# Editing a minibinder against a putative GNAT acetyltransferase

The target is a putative GNAT-family acetyltransferase from Flavobacteriia, or possibly one domain of it. The site comprises its N-terminal strand, the loop that follows and one face of a nearby helix.

Target sequence: MYSISPLKDNQLSIVRDLAFKIWPNAYGQILSSEQLEYMLNKFYSIDALVQQLQKGQCFFIIEDNSEAIGFLAYEINCNESNQLKIHKIYVLDTYQGKGVGRLLIDFAIETAKRKLQKGVFLNVNKFNKAQFFYEKLGFTIVKDEVIDIGNNFVMDDYVMELPLF

Starting 68-residue binder: DTTYVKIVVITEDGDEYENYLIVPNPDNIKEVTHELIEDDDPDYYTAEVTLTDKDGNETTYDLRFRKR

Predicted structure:
């Protein structure tokens, strides 16, 4: 039985630990080991996660029989756009191909509908095969974006959007 | 397109735990109830969640969560 729940303040380490397990396989053929380690420490330290919560990201954990297997973070009305931005969506490798990513996306879409957002959008690295997963769900590329993440590293992304209204 | 049933577990201390259970045929569920049951780990609660469908069939799940 899968369940989704809002992240409690004392559970930030669950998100960090999941990210450290997931990112090497998700990004290991896209990012250098140096960039991967830099980004994990920069964005998934406890202090970084606290700041993301304070800036308006809402975090959720998905569990299989009370075992954490993935997480979702989104922001409603991101930058006053009247759109929900999915900041994070990650699932353990052992749960790939079981529809878990679809459950998390459907949860975010249902939230966006309930909050009367005109759409859902996300950034995905141009070389990440997750782009095809989002395309099958009806997302389309609306622009390119190069993000400076510091230390002379960049993320070369597509911005993908799903209109709702 | 709803794939879940929302439940709010209320503990004896009055704390609320919001959960979204992924269940078969959620539109066919007419009632969701819960009962706290004993957990061997003092840092955890277990709730026995009962789903009743429109035909009156009951299905139970154990939902375990860490205390605040």
């Amino acid at each position: 039985m899968y369940s989704i729940s809002p992240l409690k303040d004392n559970q930030l380490s669950i998100v960090r630990d999941l990210a450290f397990k997931i990112w090497p396989n998700a990004y290991g053929q896209i990012l250098s080991s140096e960039q991967l380690e830099y980004m994990l420490n920069k964005f998934y330290s406890i202090d970084a996660l606290v700041q993301q919560l304070q800036k308006g990201q809402c975090f959720f954990i998905i569990e299989d029989n009370s075992e954490a297997i993935g997480f979702l973070a989104y922001e409603i009305n991101c930058n006053e756009s009247n759109q929900l931005k999915i900041h994070k969506i990650y699932v353990l490798d052992t749960y790939q191909g079981k529809g878990v990513g679809r459950l998390l996306i459907d949860f975010a879409i249902e939230t966006a509908k309930r909050k009367l957002q005109k759409g859902v959008f996300l950034n995905v690295n141009k070389f990440n095969k997750a782009q095809f997963f989002y395309e099958k769900l009806g997302f389309t590329i609306v622009k390119d974006e190069v993000i400076d993440i510091g230390n002379n590293f960049v993320m070369d992304d597509y911005v993908m959007e799903l209109p709702l209204f | 397109d709803t794939t879940y049933v929302k439940i709010v577990v209320i503990t004896e201390d009055g704390d609320e735990y919001e959960n979204y259970l992924i269940v078969p045929n959620p539109d066919n569920i007419k009632e969701v109830t819960h009962e706290l049951i004993e957990d061997d780990d003092p840092d955890y609660y277990t709730a026995e969640v009962t789903l009743t469908d429109k035909d009156g069939n009951e299905t139970t799940y154990d939902l375990r969560f860490r205390k605040r």

The binder's second strand pairs with the target's first, through backbone hydrogen bonds from binder Tyr20 to target Ile4 and binder Ile22 to target Tyr2. All structures and binding effects here are predicted by computation, not measured in the laboratory.

Each round modifies the best design so far, called the reference. Edited residues belong to the binder, and their contact partners to the target.

## Round 1

The edits are p.Tyr20Arg + p.Tyr61Leu + p.Arg68Met. Tyr20 lies against target Ile4 and Phe107, Tyr61 meets Met1, and Arg68 sits near the like-charged Lys8. Benchmarked against the reference, the variant ranks far lower for predicted binding. No reliable pose emerges. Arginine may suit the hydrophobic patch poorly, although the edits cannot be separated.

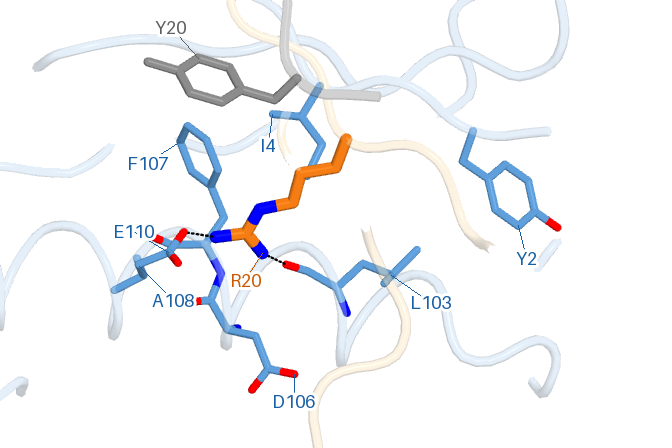
p.Tyr20Arg near target Ile4, Leu103 and Phe107, with the old side chain gray, the new one orange and target residues blue. Here and below, any dashes link polar atoms that lie close in one sampled model; the description keeps to bonds found in a majority of the models.

## Round 2

In p.Glu16Asp + p.Tyr61Phe + p.Arg64His, Glu16 grazes target Lys8, Tyr61 rests on Met1, and Arg64 hydrogen-bonds to the Ser66 backbone. With these edits, predicted binding weakens. The pose is uncertain, and all three shorten a side chain that reaches the target, so the cause remains open.

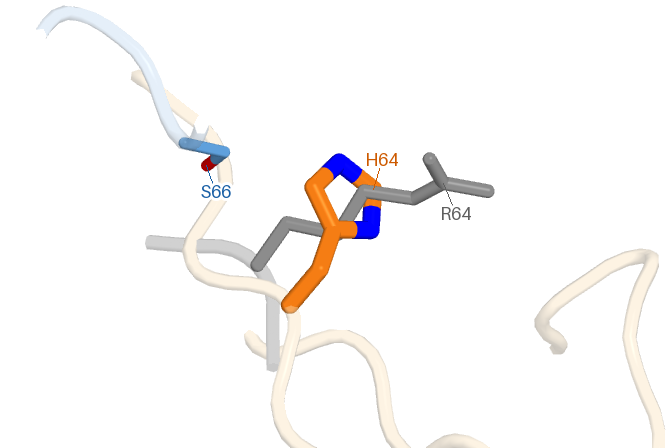
p.Arg64His beside target Ser66.

## Round 3

Next comes p.Tyr4Phe + p.Glu38Asp + p.Arg68Tyr. Tyr4 contacts target Phe107, loop residue Glu38 has no lasting partner, and Arg68 neighbors Lys8. The variant shows improved predicted binding and becomes the reference.

Phe4 meets target Ile4, Asp106, Phe107 and Glu110, while Tyr68 lies against Lys8 and Gln11. Binder Ile22 adds contacts with Ser3 and Ile4, and binder Arg66 with Ile14, though the Tyr17–Lys8 contact and Arg64–Ser66 bond disappear. Closer ring packing and relief of charge repulsion may both contribute.

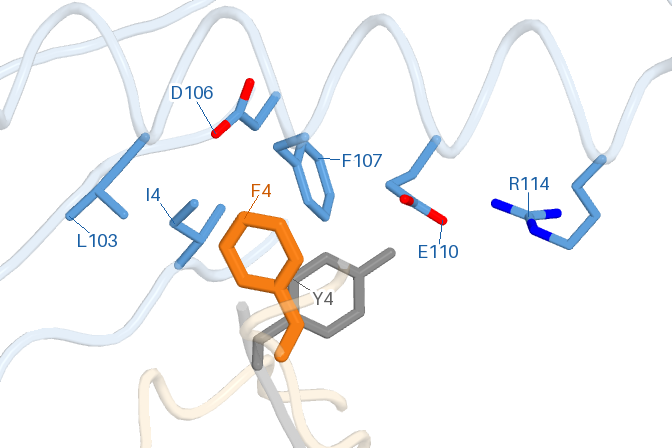
p.Tyr4Phe among target Ile4, Asp106, Phe107 and Glu110.

## Round 4

The set p.Tyr20Thr + p.Arg64Leu + p.Arg66Phe + p.Tyr68Gln replaces residues that respectively cover target Ile4 and Phe107, skim Glu63 and Ser66, touch Ile14, and meet Lys8 and Gln11. Carrying it, the modelled complex appears far less stable than the reference, which stays. Placement is unreliable; losing two interface rings is a plausible cause.

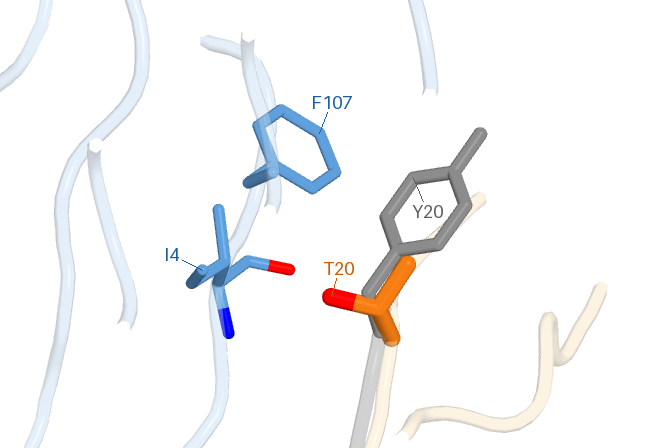
p.Tyr20Thr laid onto the earlier design's pose, near target Ile4 and Phe107.

## Round 5

The single edit p.Glu18Pro alters a second-strand residue resting on target Pro6. Against the reference, it ranks far lower for predicted binding. No dependable pose is available to explain this. Proline restricts the backbone and lacks an amide hydrogen, which this particular sequence may accommodate poorly.

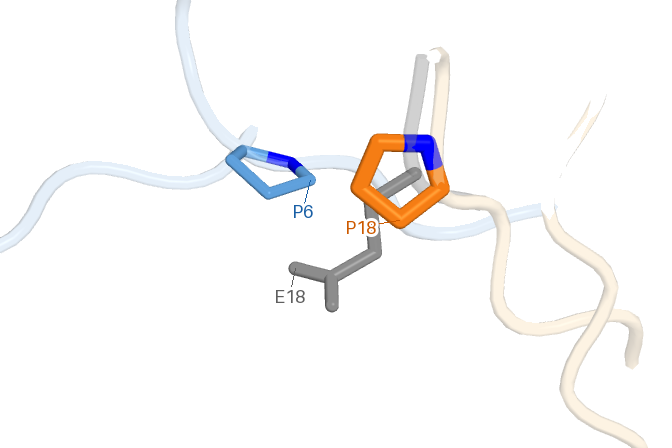
p.Glu18Pro beside target Pro6.

## Round 6

In p.Tyr20Ile + p.Leu21Gln + p.Tyr61Phe, Tyr20 covers target Ile4 and Phe107, while Leu21 and Tyr61 both contact Met1. With these edits, predicted binding weakens sharply, and the pose is unresolved. Isoleucine may lack the ring's reach, and glutamine offers methionine a less hydrophobic partner.

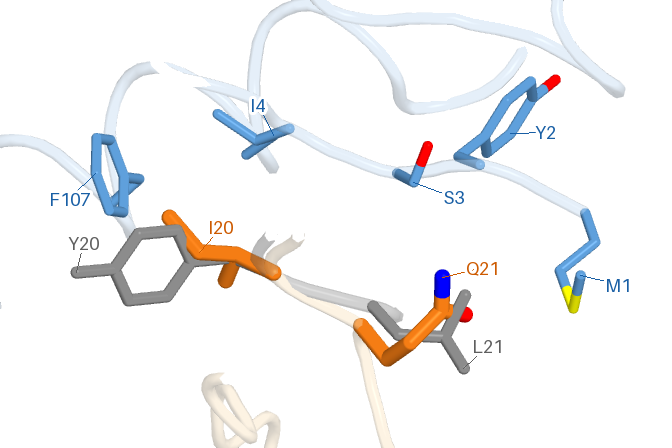
p.Tyr20Ile + p.Leu21Gln near target Met1, Ile4 and Phe107.

## Round 7

The edits are p.Asn19Gln + p.Tyr61Phe + p.Leu63Ile. Asn19 hydrogen-bonds to target Ser5, Tyr61 meets Met1, and Leu63 brushes Met1 and Ser3. The variant shows reduced predicted binding.

Gln19 bonds to Ser3 instead, Phe61 retains Met1, and Ile63 only grazes it. Binder Leu21 loses Met1 and binder Arg66 loses Ile14, suggesting looser packing at both ends of the site.

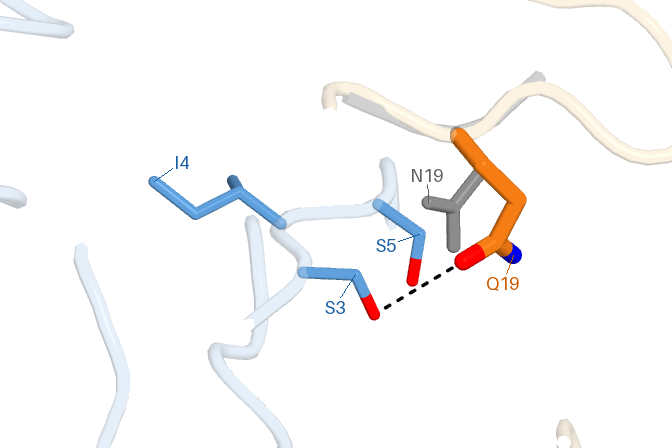
p.Asn19Gln beside target Ser3, Ile4 and Ser5.

## Round 8

Here p.Tyr20Ile + p.Leu21Phe + p.Tyr68Arg changes the partners of target Ile4 and Phe107, of Met1, and of Lys8 and Gln11, respectively. The modelled complex appears far less stable than the reference and has no well-defined pose. Removing the central ring and restoring a positive charge near Lys8 could both be costly.

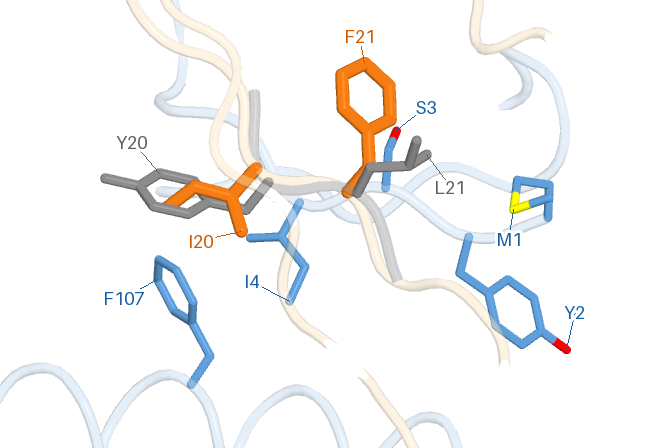
p.Tyr20Ile + p.Leu21Phe near target Met1, Ile4 and Phe107.

## Round 9

In p.Thr3Phe + p.Glu18Leu + p.Leu21Ile, loop residue Thr3 skims target Leu103, Glu18 contacts Pro6, and Leu21 contacts Met1. Benchmarked against the reference, the variant ranks far lower for predicted binding. All three new residues are hydrophobic, but without a trustworthy pose the loss is unexplained.

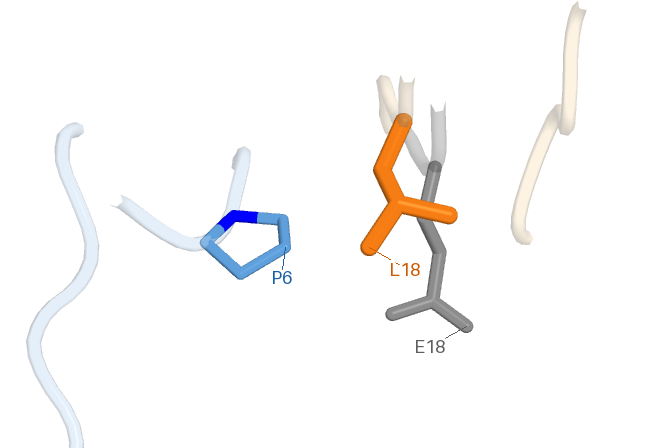
p.Glu18Leu laid onto the earlier design's pose, beside target Pro6.

## Round 10

The edits are p.Tyr20Gln + p.Arg66Phe + p.Tyr68Phe. Tyr20 lies on target Ile4 and Phe107, Arg66 on Ile14, and Tyr68 on Lys8 and Gln11. With these edits, predicted binding falls steeply and placement is uncertain. The result again suggests a need for the ring at position 20, without isolating it.

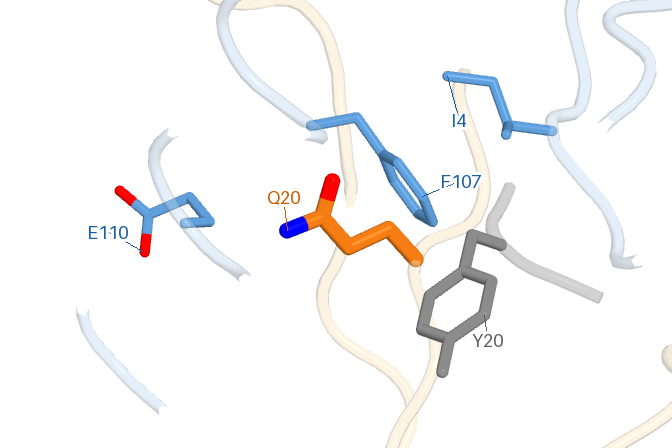
p.Tyr20Gln near target Ile4, Phe107 and Glu110.

## Round 11

Alone, p.Tyr68Phe removes the hydroxyl from the terminal residue that meets target Lys8 and Gln11. The variant shows reduced predicted binding.

Phe68 keeps Lys8 but loses Gln11. Binder Arg66 also releases Ile14, although binder Arg64 regains its bond to the target Ser66 backbone. The hydroxyl probably helps seat the ring against this polar loop.

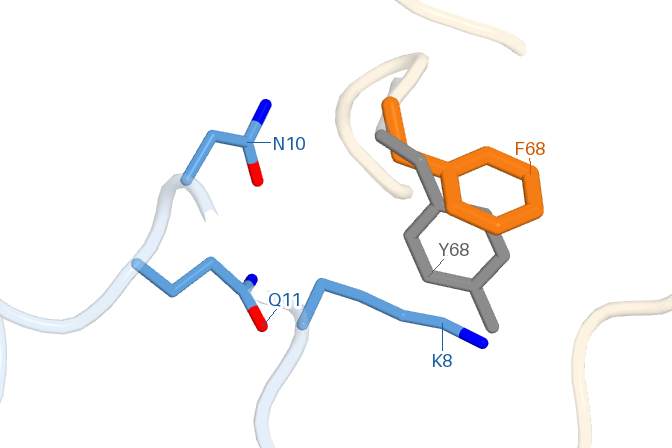
p.Tyr68Phe beside target Lys8, Asn10 and Gln11.

## Round 12

The set is p.Phe4Tyr + p.Glu18Asp + p.Asn19Leu + p.Leu63Glu. Phe4 contacts target Ile4, Asp106, Phe107 and Glu110; Glu18 meets Pro6; Asn19 bonds to Ser5; and Leu63 brushes Met1 and Ser3. Carrying these edits, the modelled complex appears much less stable than the reference.

Tyr4 retains only Phe107 and Glu110, Asp18 keeps Pro6, and Leu19 cannot make the side-chain hydrogen bond. Glu63 bonds to Ser3, but binder Leu21 loses Met1 and binder Ile22 loses Ser3 and Ile4. One new bond apparently cannot offset these losses.

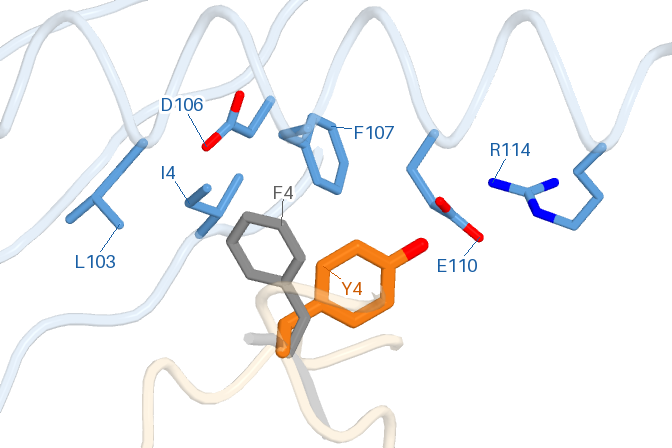
p.Phe4Tyr among target Ile4, Asp106, Phe107 and Glu110.

## Round 13

In p.Phe4Tyr + p.Ile22Leu + p.Tyr68Met, Phe4 sits against target Ile4 and the helix, Ile22 contacts Tyr2, Ser3, Ile4 and Leu103, and Tyr68 meets Lys8 and Gln11. The variant ranks far below the reference for predicted binding, with no reliable pose. Leucine lacks the strand-favoring β-branch of isoleucine, which may compound the two aromatic changes.

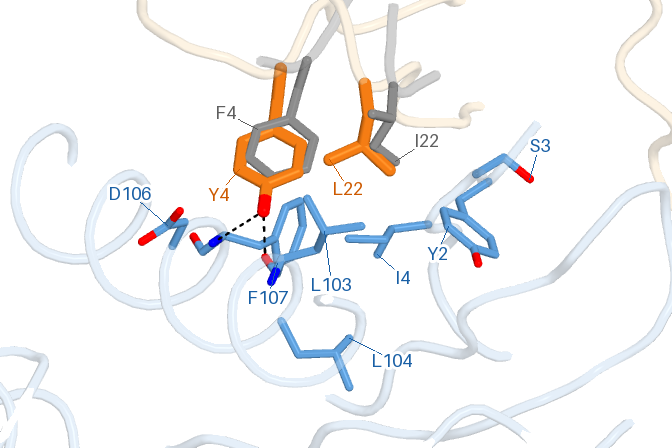
p.Ile22Leu + p.Phe4Tyr near target Tyr2, Ile4, Leu103 and Phe107.

## Round 14

The edit p.Ile22Val trims one carbon from the residue that pairs with target Tyr2 and also touches Ser3, Ile4 and Leu103. With it, predicted binding improves, giving a new reference.

Val22 keeps the backbone pairing and the packing against Tyr2 and Leu103, but gives up Ser3 and Ile4. Binder Asn19 gains a hydrogen bond to Ser3. A smaller, still β-branched side chain may let the strands settle together more comfortably.

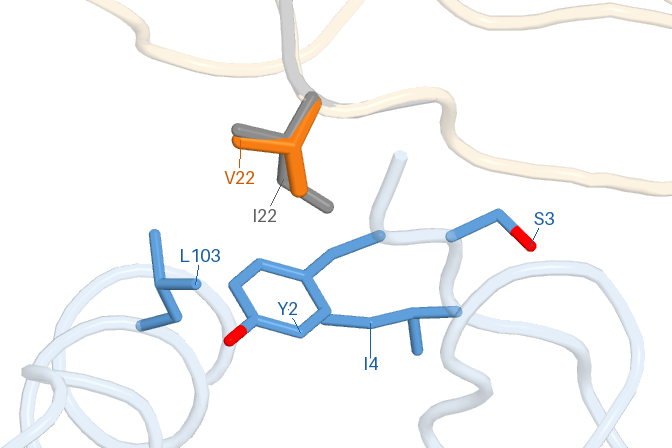
p.Ile22Val among target Tyr2, Ser3, Ile4 and Leu103.

## Round 15

The edits are p.Phe4Tyr + p.Glu18Ala + p.Tyr68Arg. Phe4 now contacts target Ile4, Asp106 and Phe107, Glu18 meets Pro6, and Tyr68 meets Lys8 and Gln11. The variant shows greatly reduced predicted binding and an uncertain pose. Reversing both interface edits from round 3 plausibly contributes, as may shortening residue 18.

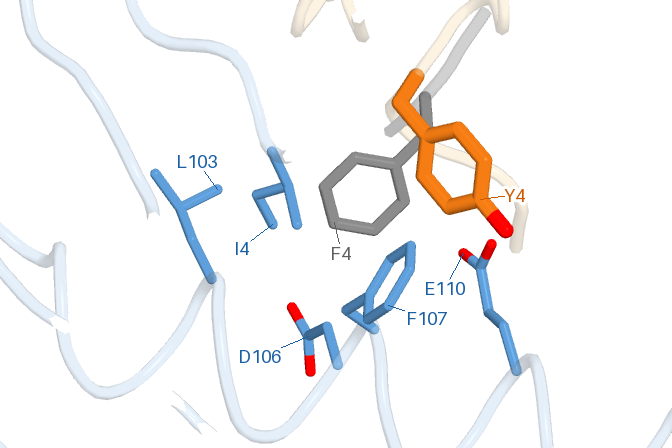
p.Phe4Tyr laid onto the earlier design's pose, near target Ile4, Asp106 and Phe107.

## Round 16

In p.Phe4Trp + p.Leu21Ala + p.Tyr68Trp, Phe4 lies against target Ile4, Asp106 and Phe107, Leu21 against Met1, and Tyr68 against Lys8 and Gln11. Carrying these edits, the modelled complex appears far less stable than the reference. The pose is unresolved; tryptophan may be too bulky, and alanine too short to reach Met1.

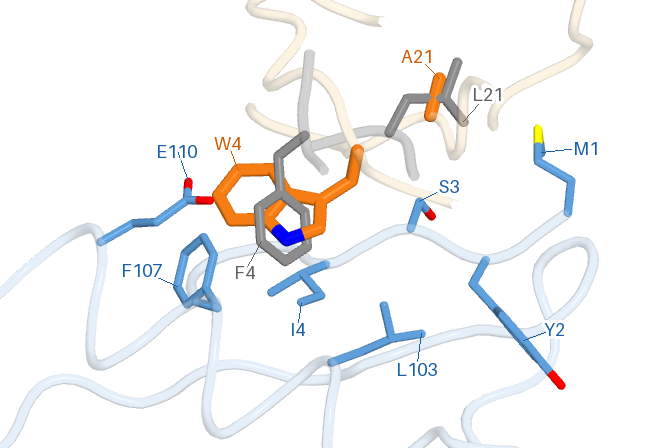
p.Phe4Trp + p.Leu21Ala laid onto the earlier design's pose, near target Met1, Ile4 and Phe107.

## Round 17

The set is p.Thr2Ser + p.Ile7Val + p.Glu18Pro + p.Tyr44Phe. Thr2 grazes target Glu110 and Glu18 contacts Pro6, while strand residues Ile7 and Tyr44 have no consistent partner. Benchmarked against the reference, the variant ranks higher for predicted binding and replaces it.

Binder Ser2 and Thr3 both hydrogen-bond to Glu110, and Pro18 rests on Pro6; Val7 and Phe44 make no steady contact. Binder Asn19 loses its bonds to Ser3 and Ser5, and binder Arg66 a backbone bond with Gln11. Anchoring to Glu110 may help. The contrast with round 5 suggests that proline's effect depends on the surrounding sequence, which now also includes Val22.

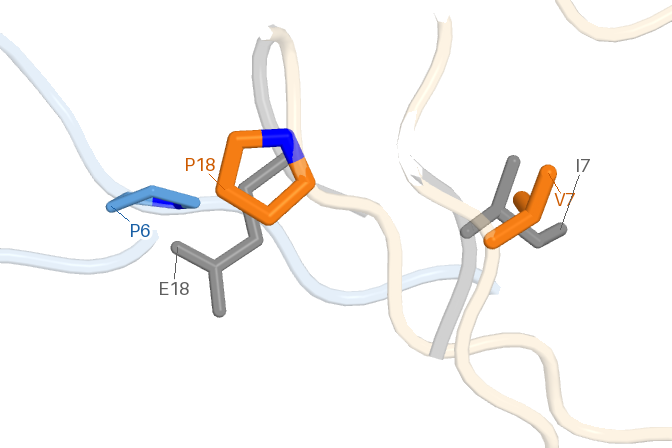
p.Glu18Pro + p.Ile7Val, with target Pro6.

## Round 18

The edits p.Thr3Pro + p.Pro26Ala + p.His34Tyr affect Thr3, which hydrogen-bonds to target Glu110, and a loop and a strand residue without lasting target contacts. With them, predicted binding improves, and the variant becomes the reference.

Pro3 exchanges those bonds for packing against Leu103, while Ala26 and Tyr34 gain no regular partner. A stiffer, more hydrophobic N-terminus could explain the gain, but so could effects of the other edits on the fold.

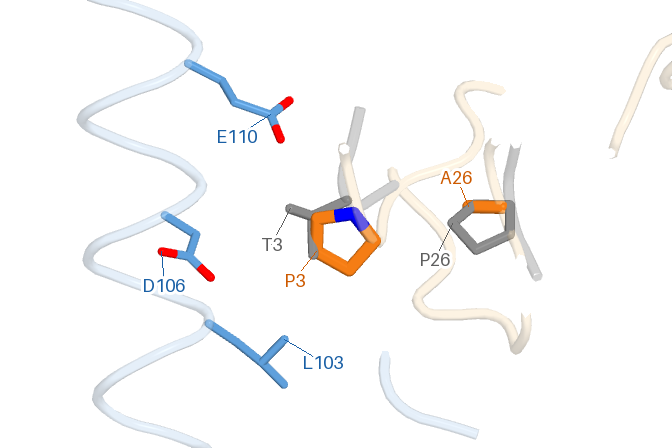
p.Thr3Pro + p.Pro26Ala, with target Leu103, Asp106 and Glu110.

## Round 19

The edit p.Leu63Glu changes a fifth-strand residue that lightly touches target Met1 and Ser3. The variant shows reduced predicted binding.

Glu63 still only brushes both, but binder Leu21 loses Met1, as it did when position 63 changed in rounds 7 and 12. Leu63 may therefore support the hydrophobic cluster around Met1.

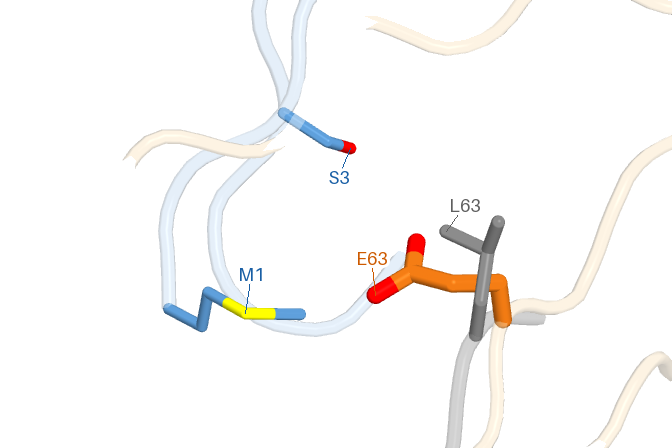
p.Leu63Glu beside target Met1 and Ser3.

## Resulting design

The best design is that of round 18, which accumulates the edits of rounds 3, 14, 17 and 18. It ranks far above the start for predicted binding, and its interface is modelled with confidence.

Final binder sequence: DSPFVKVVVITEDGDEYPNYLVVPNADNIKEVTYELIDDDDPDFYTAEVTLTDKDGNETTYDLRFRKY

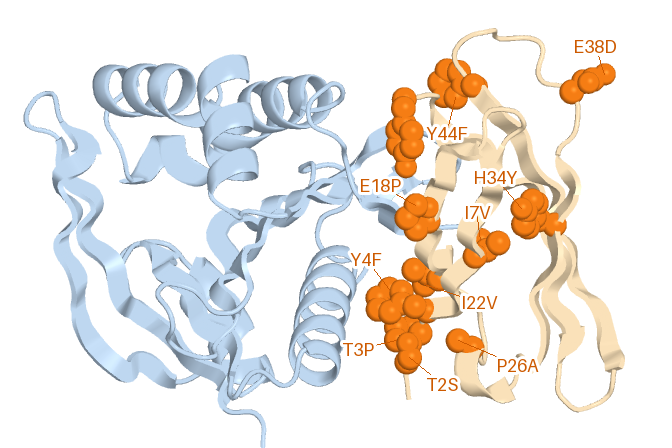
The final complex, with the target pale blue, the binder pale orange and side chains that differ from the start as orange spheres.

## What the predictions favor

The predictions favor strand pairing from binder positions 20 and 22 to target Ile4 and Tyr2. Position 20 suits tyrosine, covering Ile4 and Phe107; every variant replacing it fares far worse, though always with other edits. Position 22 suits the compact, β-branched valine.

Against the target helix, the preferred design places Phe4 on Leu103, Asp106, Phe107 and Glu110, Pro3 on Leu103, and Ser2 in a hydrogen bond with Glu110. Binder Leu21 and Tyr61 cover target Met1, apparently supported by Leu63. At the other end, binder Tyr68 meets target Lys8 and Gln11, helped by its hydroxyl, while binder Pro18 on target Pro6 is tolerated only in the later sequence.

The predictions argue against phenylalanine at position 68 and glutamate at 63. Less directly, they disfavor nonaromatic residues at 20, tyrosine or tryptophan at 4, and a positive charge beside target Lys8.